The surface this nanobody covers is a patch of helices and adjoining loops, where nonpolar side chains mix with small polar ones. It belongs to an anti-sigma factor antagonist from Clostridia, and the sequence shown may be one domain of that protein.

The target: MSGELNIKEENLGDSIEVYLDGEVDIYTSQRLKDKLYGIIEKNQLDLRINCRDLSYIDSTGLGIFVGALKKAKQNGKSIYISELKENIKKLFMITGLDKLFIIEE

The starting nanobody: QVQLQESGGGLVEAGGSLRLSCLGSGLPPGPGAMGWFRQAPGKEREFVASIIDVVGFTNYADSVKGRFTISRDNAKNTVYLQMSSLKPEDTAVYYCAGVSSNGEAVWGQGTQVTVSS

Backbone model:
């Protein structure tokens, strides 16, 4: 089954919250990249990524998160990541990304 | 099945250098996210370095910045950790880790690095 990914955006005033629902893989990664990078380029706000419904991510997807962080940091902003499933949290730990992103419960 | 094999560990004098290798087998084509960790006796496993080659990203623990370099040879599906200016505090079992096609963590068995004064 090819991956499916639904992305919702909500402006919270002092930050933009993005909700990921589904899978980030080779079939959905470009959509994720276009969305995240577009939000960061359009807004000078912190980005919050809610991953409650994120069921799968591969190394390409992790790379997109890194690219988003680099763009956010160019404007002195941070990226918060919330509600990671335990197996995905381990992937952040293995790459050391848990030290670069602000991981929330 | 994805498997990781570390090599290149050994005994080295302080100030010396070692190159660790991590060979991946069964990995999907193309670059992936790989990392190095270490565990000294009586301590928790700690992050050392990582590479996400698709975006040219490398990441290092503060304790090794400037002394260690992570790199990847895609043709050989191998990740390297070049360690220089080694200190006794670098003594540990070094593990490589990666992300499988399922998105799950995969660990190698480890290679011992011992730095003597």

Every structure and effect described here comes from a computer prediction, and none from a measurement. Numbering runs sequentially along each chain, with no antibody scheme applied. Each mutant is built from and compared with the reference, the best design so far.

At the outset, the binder's F37, A97, A105 and W107 gather around the target's I94. The binder's F47, S50 and N59 meet the neighbouring T95 and G96 of the target, while CDR3 reaches the target's L91 and Y56.

What happens with V55L and N59A, both in CDR2? Computed binding goes down sharply. In the reference, V55 rests on the target's G63, and the binder's N59 hydrogen-bonds to the backbone of the target's G96. Leucine needs more room and alanine cannot make that bond, so either could be responsible. The model cannot place this mutant with confidence.

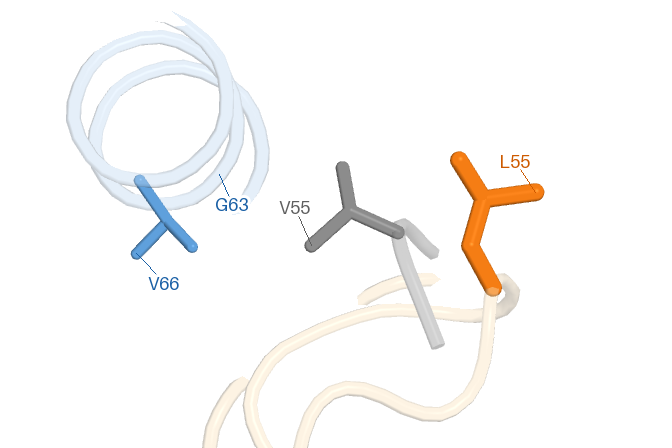
V55L near the target's G63 and V66, with the mutant laid onto the earlier pose, the old side chain gray, the new one orange and target residues blue. Each close-up shows one of several predicted models, with close polar atoms joined by dashes; only those that persist from model to model count as bonds in the text.

How does the binder fare with G32I in CDR1 and G103L in CDR3? It is more likely to bind, by the model. Both glycines only grazed the target. Now I32 lies against the target's D58 and L91, and L103 against its Y56 and N87. The binder's V54 and V99 also gain contacts, with the target's S59 and I94 respectively. Filling empty space with nonpolar side chains probably helps, though the credit cannot be divided. This mutant becomes the reference.

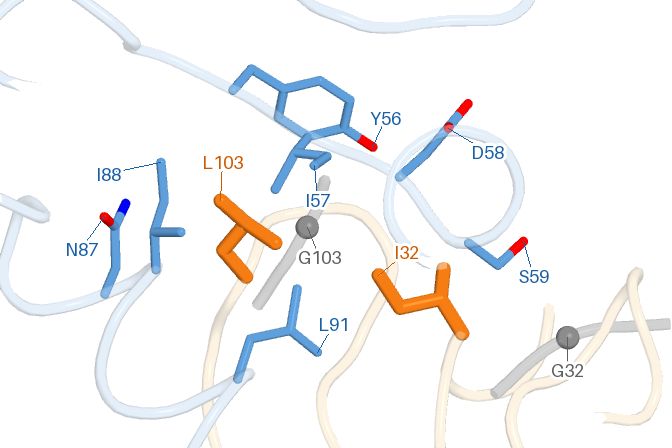
G103L and G32I, with target residues including Y56, D58, N87 and L91.

What about F57V in CDR2 together with A97K in CDR3? The pair is predicted to be very harmful, and no reliable pose emerges. The binder's F57 had covered the target's V66, and A97 had sat against the target's I94. Valine may be too short for the first job, while lysine brings length and charge to a nonpolar contact.

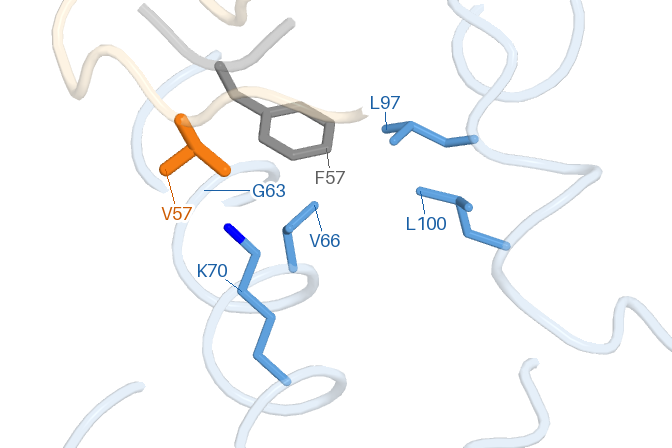
F57V beside the target's V66, L97 and L100.

Where do G35R in CDR1 and S50T in CDR2 lead? Computed binding falls a long way, leaving the pose uncertain. G35 lay at the fringe of the target's I94, where an arginine may not fit. S50 touched the target's T95 and hydrogen-bonded to its backbone. Threonine keeps the hydroxyl but adds a methyl group, and its effect cannot be separated from the arginine's.

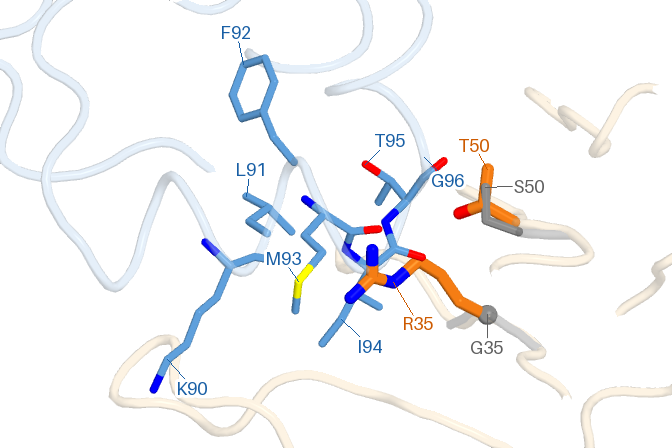
G35R and S50T near the target's I94, T95 and G96, with the mutant laid onto the earlier pose.

And if S50T is paired with A105G in CDR3? This mutant is far less likely to bind, by the model. T50 keeps serine's bond and packing with the target's T95, and position 105 only brushes the target's I94 before and after. Elsewhere, despite some new contacts, I32 leaves the target's D58 and L91, and F47 leaves its T95. An extra methyl or a looser CDR3 might shift the fit.

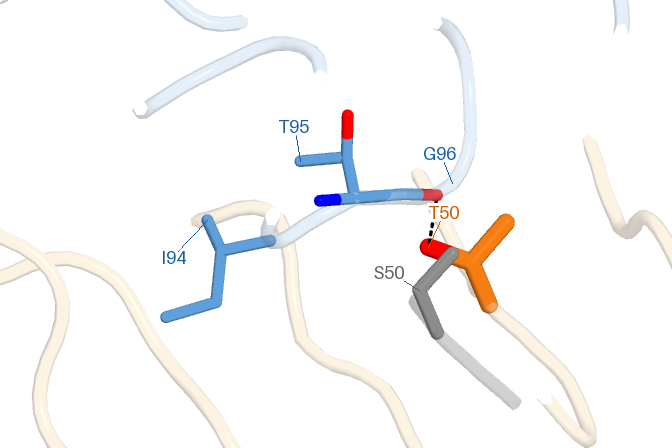
S50T with the target's I94, T95 and G96.

What does V99W do in CDR3? Computed binding drops steeply. Tryptophan lies on the target's L91 and I94 just as valine did, and nearby binder residues gain contacts, including a backbone bond from N102 to the target's I57. However, I32 loses the target's D58 and L91, and N59 loses its bond to the target's T95. The large ring seems to fit at its neighbours' expense.

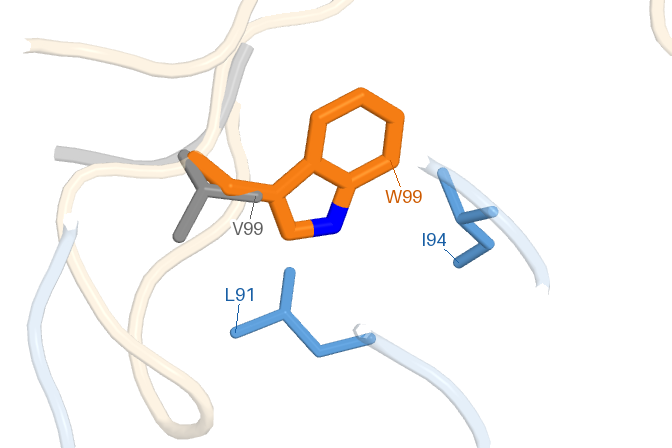
V99W against the target's L91 and I94, with the old binder laid onto the new pose.

How does I32L play out in CDR1? The edit is predicted to be strongly harmful. Isoleucine fitted against the target's D58 and L91, whereas leucine merely skims its S59. The binder's I52 gains a contact with the target's T95, without making up the difference. Since the two side chains are isomers, shape is the likely issue: isoleucine branches closer to the backbone.

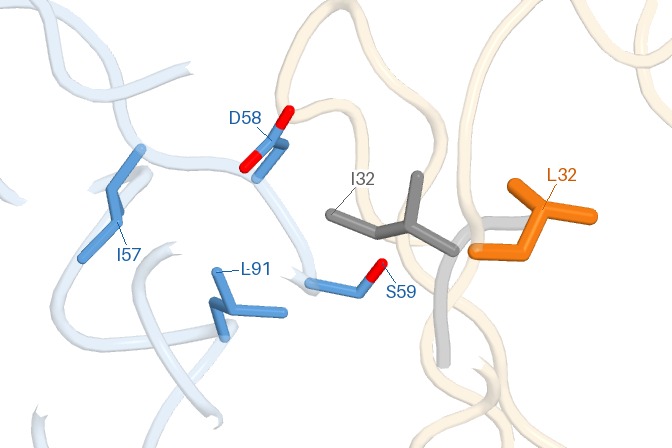
I32L among the target's I57, D58, S59 and L91.

What comes of L103V in CDR3? By the model, binding becomes much less likely. Leucine reached the target's Y56 and N87, but the shorter valine holds no lasting contact. The binder's I32 and V54 lose their packing too, while I52 and A105 gain some. Nonpolar character is apparently not enough here without the reach.

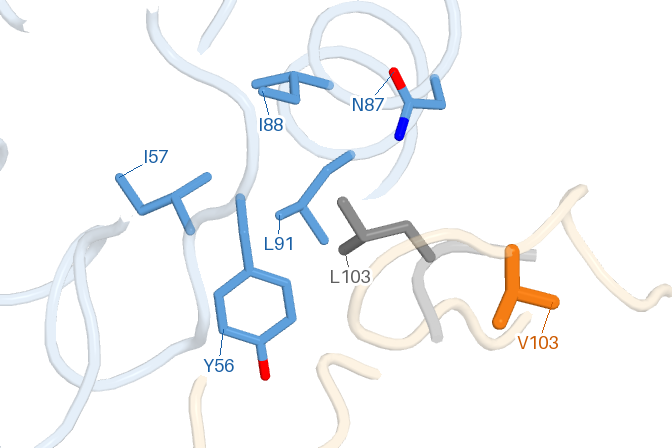
L103V near the target's Y56, N87 and L91.

What is the effect of N59E in CDR2? Computed binding goes down. The binder's asparagine hydrogen-bonded to the backbone of the target's T95 and G96. Glutamate rests on the target's L100 instead, and I32 slips off the target's L91. An amide can donate hydrogen bonds to backbone carbonyls and a charged carboxylate cannot, which plausibly explains the loss.

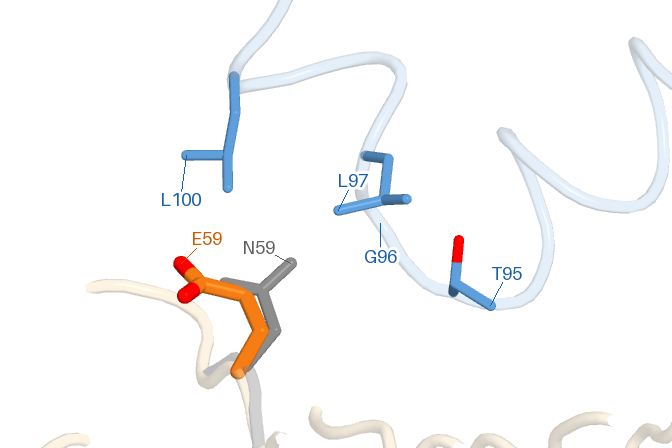
N59E beside the target's T95, G96, L97 and L100.

How about L103E in CDR3? It is predicted to do substantial harm. Glutamate forms a hydrogen bond with the target's N87 but gives up leucine's packing on that residue and on the target's Y56. The binder's A105 settles onto the target's I94, while I32 loses the target's D58 and L91. The polar bond appears to be a poor trade for nonpolar cover.

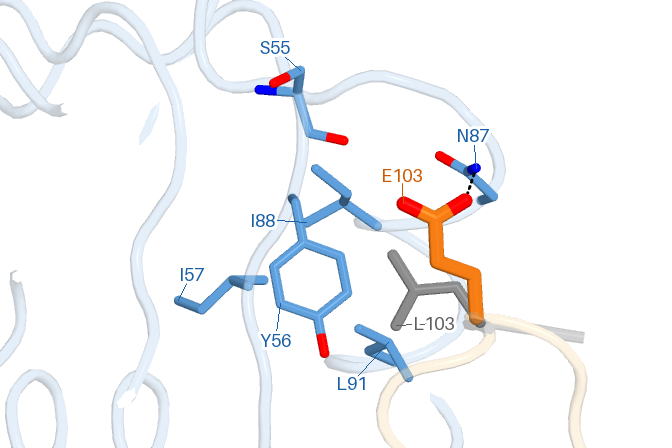
L103E with the target's Y56, I57 and N87.

What does G30S do in CDR1? Computed binding goes up, and the mutant takes over as the reference. Neither glycine nor serine makes a steady contact with the target, so the contacts do not explain the gain. Serine may restrain the loop that carries I32, but that is a guess.

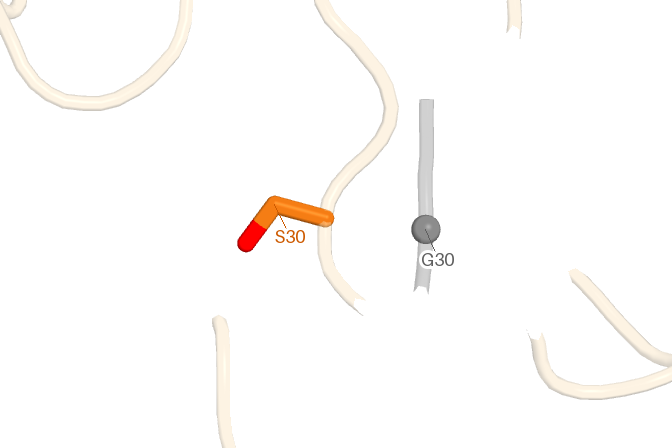
G30S, with no target residue close enough to be drawn.

What follows from A33I in CDR1 plus A97D in CDR3? The mutant is much less likely to bind, by the model, which finds no dependable placement for it. A33 lightly touched the target's L91 and T95, and A97 met its I94. Isoleucine may crowd the first spot, and aspartate may bury a charge at the second.

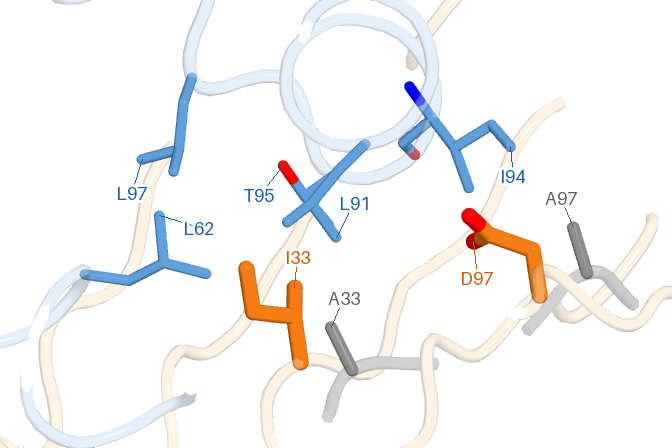
A33I and A97D near the target's L91, I94 and T95.

How does the design respond to L103K in CDR3? Computed binding falls heavily. Lysine keeps no steady hold where leucine met the target's Y56 and N87, and the binder's S101 loses its backbone bond to that tyrosine. New contacts from the binder's I52 and A105 do not compensate. Taken with valine and glutamate, this suggests the position needs both reach and a nonpolar tip.

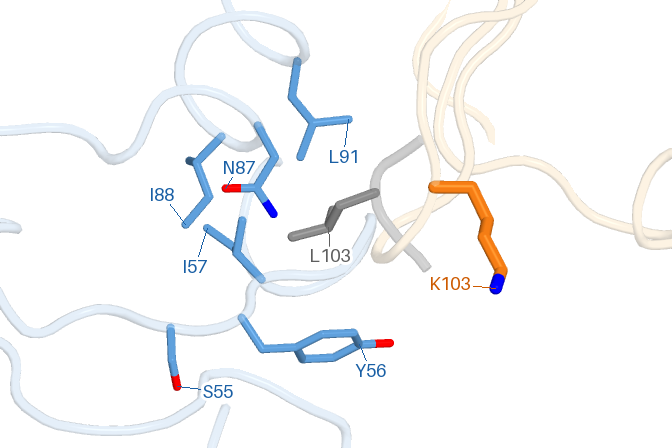
L103K near the target's Y56, I57 and N87.

What happens when I32F in CDR1 joins I52K in CDR2? Together they are predicted to be severely harmful, and the pose is unresolved. In the current reference, I32 lies against the target's D58, S59 and L91, and I52 against its S59 and L62. A rigid ring could disturb the first fit, and a charge the second.

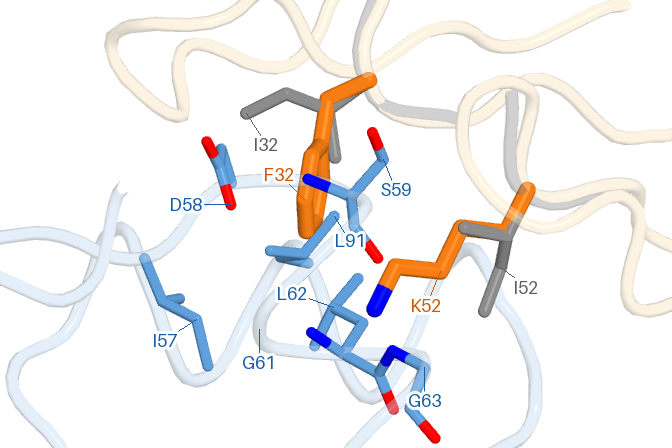
I32F and I52K around the target's D58, S59, L62 and L91, with the mutant laid onto the earlier pose.

And I32F with S50D in CDR2? Computed binding is far lower, again without a trustworthy pose. Aspartate replaces the hydroxyl at a position that bonded to the backbone of the target's T95, and could repel a carbonyl there. Phenylalanine may also misfit isoleucine's niche, but it has only appeared alongside other edits, so its share is unknown.

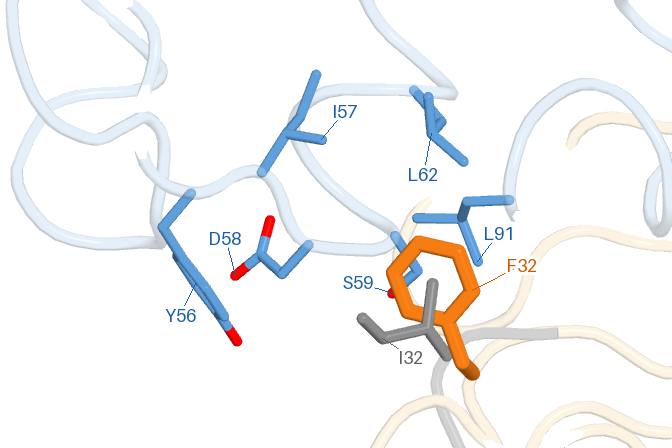
I32F beside the target's D58, S59 and L91.

What does A97L bring to CDR3? A large drop in computed binding. Leucine still touches the target's I94, but the binder's W107 no longer does. I32 also loses the target's L91 and L103 loses its N87, while I52 picks up the target's L97. Even a nonpolar replacement seems too big here, which is consistent with the mutants carrying lysine or aspartate at this position.

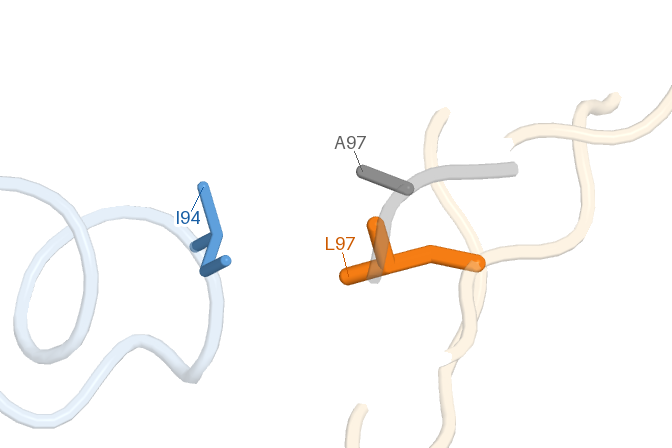
A97L against the target's I94.

How do G98E and S101I fare in CDR3? The pair is predicted to be harmless, with computed binding about the same, and is not carried forward. G98 only grazed the target's I94, and glutamate makes no lasting contact. Position 101 keeps its hydrogen bond to the target's Y56, presumably because that bond uses the binder's backbone, which isoleucine supplies as well as serine.

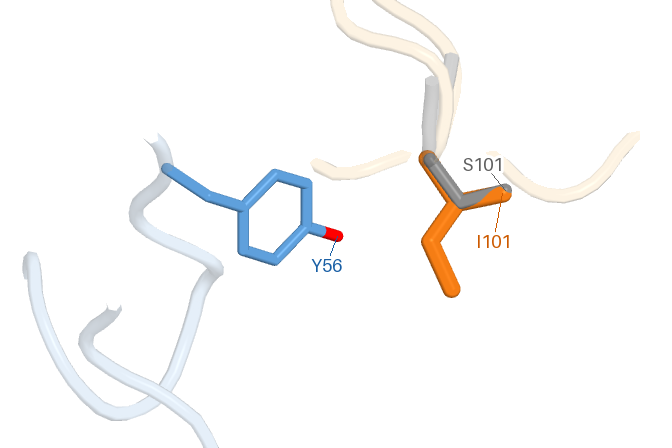
S101I next to the target's Y56.

What about D53Y and V54K in CDR2? They are predicted to be helpful, and the mutant becomes the reference. D53 made only slight contact with the target's S59, whereas Y53 hydrogen-bonds to it through the binder's backbone. Position 54 stays peripheral, brushing the target's S59 and now T60. The new bond may contribute, as may a more positive charge near the target's D58, but neither edit was tried alone.

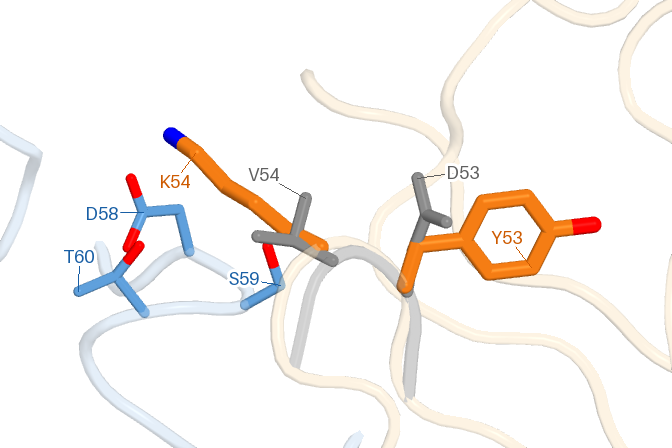
V54K and D53Y near the target's D58, S59 and T60.

That mutant is the best design overall. It carries G30S, G32I, D53Y, V54K and G103L, has a confidently modelled interface, and is far more likely to bind than the starting nanobody, by the model.

Its sequence: QVQLQESGGGLVEAGGSLRLSCLGSGLPPSPIAMGWFRQAPGKEREFVASIIYKVGFTNYADSVKGRFTISRDNAKNTVYLQMSSLKPEDTAVYYCAGVSSNLEAVWGQGTQVTVSS

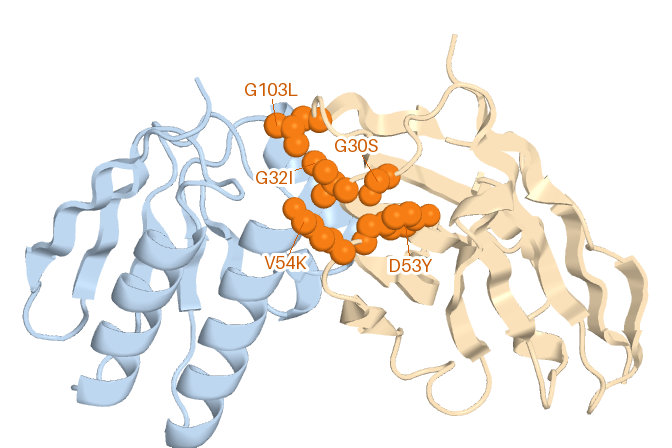
The whole final complex, with the target pale blue, the binder pale orange and side chains that differ from the start as orange spheres.

So what does this target want from a binder? The predictions favor snug nonpolar cover over its L91 and I94, supplied by the binder's F37, W107, a small A97 and a medium-sized V99. Next to that core, they favor isoleucine at binder position 32, against the target's D58, S59 and L91, and leucine at 103, against its Y56 and N87. The binder's F47, I52 and F57 extend the cover to the target's T95, L62 and V66, though none was tested alone.

The favored polar contacts are hydrogen bonds involving backbone. The binder's S50 and N59 offer neutral donors to the target's backbone at T95 and, for N59, G96. Binder positions 53 and 101 use their own backbone to reach the target's S59 and Y56. Away from the core, the predictions favor serine at binder position 30 and the pairing of Y53 with K54.

They argue against extra bulk at binder positions 97 and 99, a negative charge at 59, and a shorter or charged side chain at 103. Even a swap that looks conservative, such as leucine for isoleucine at 32, can cost a great deal of computed binding.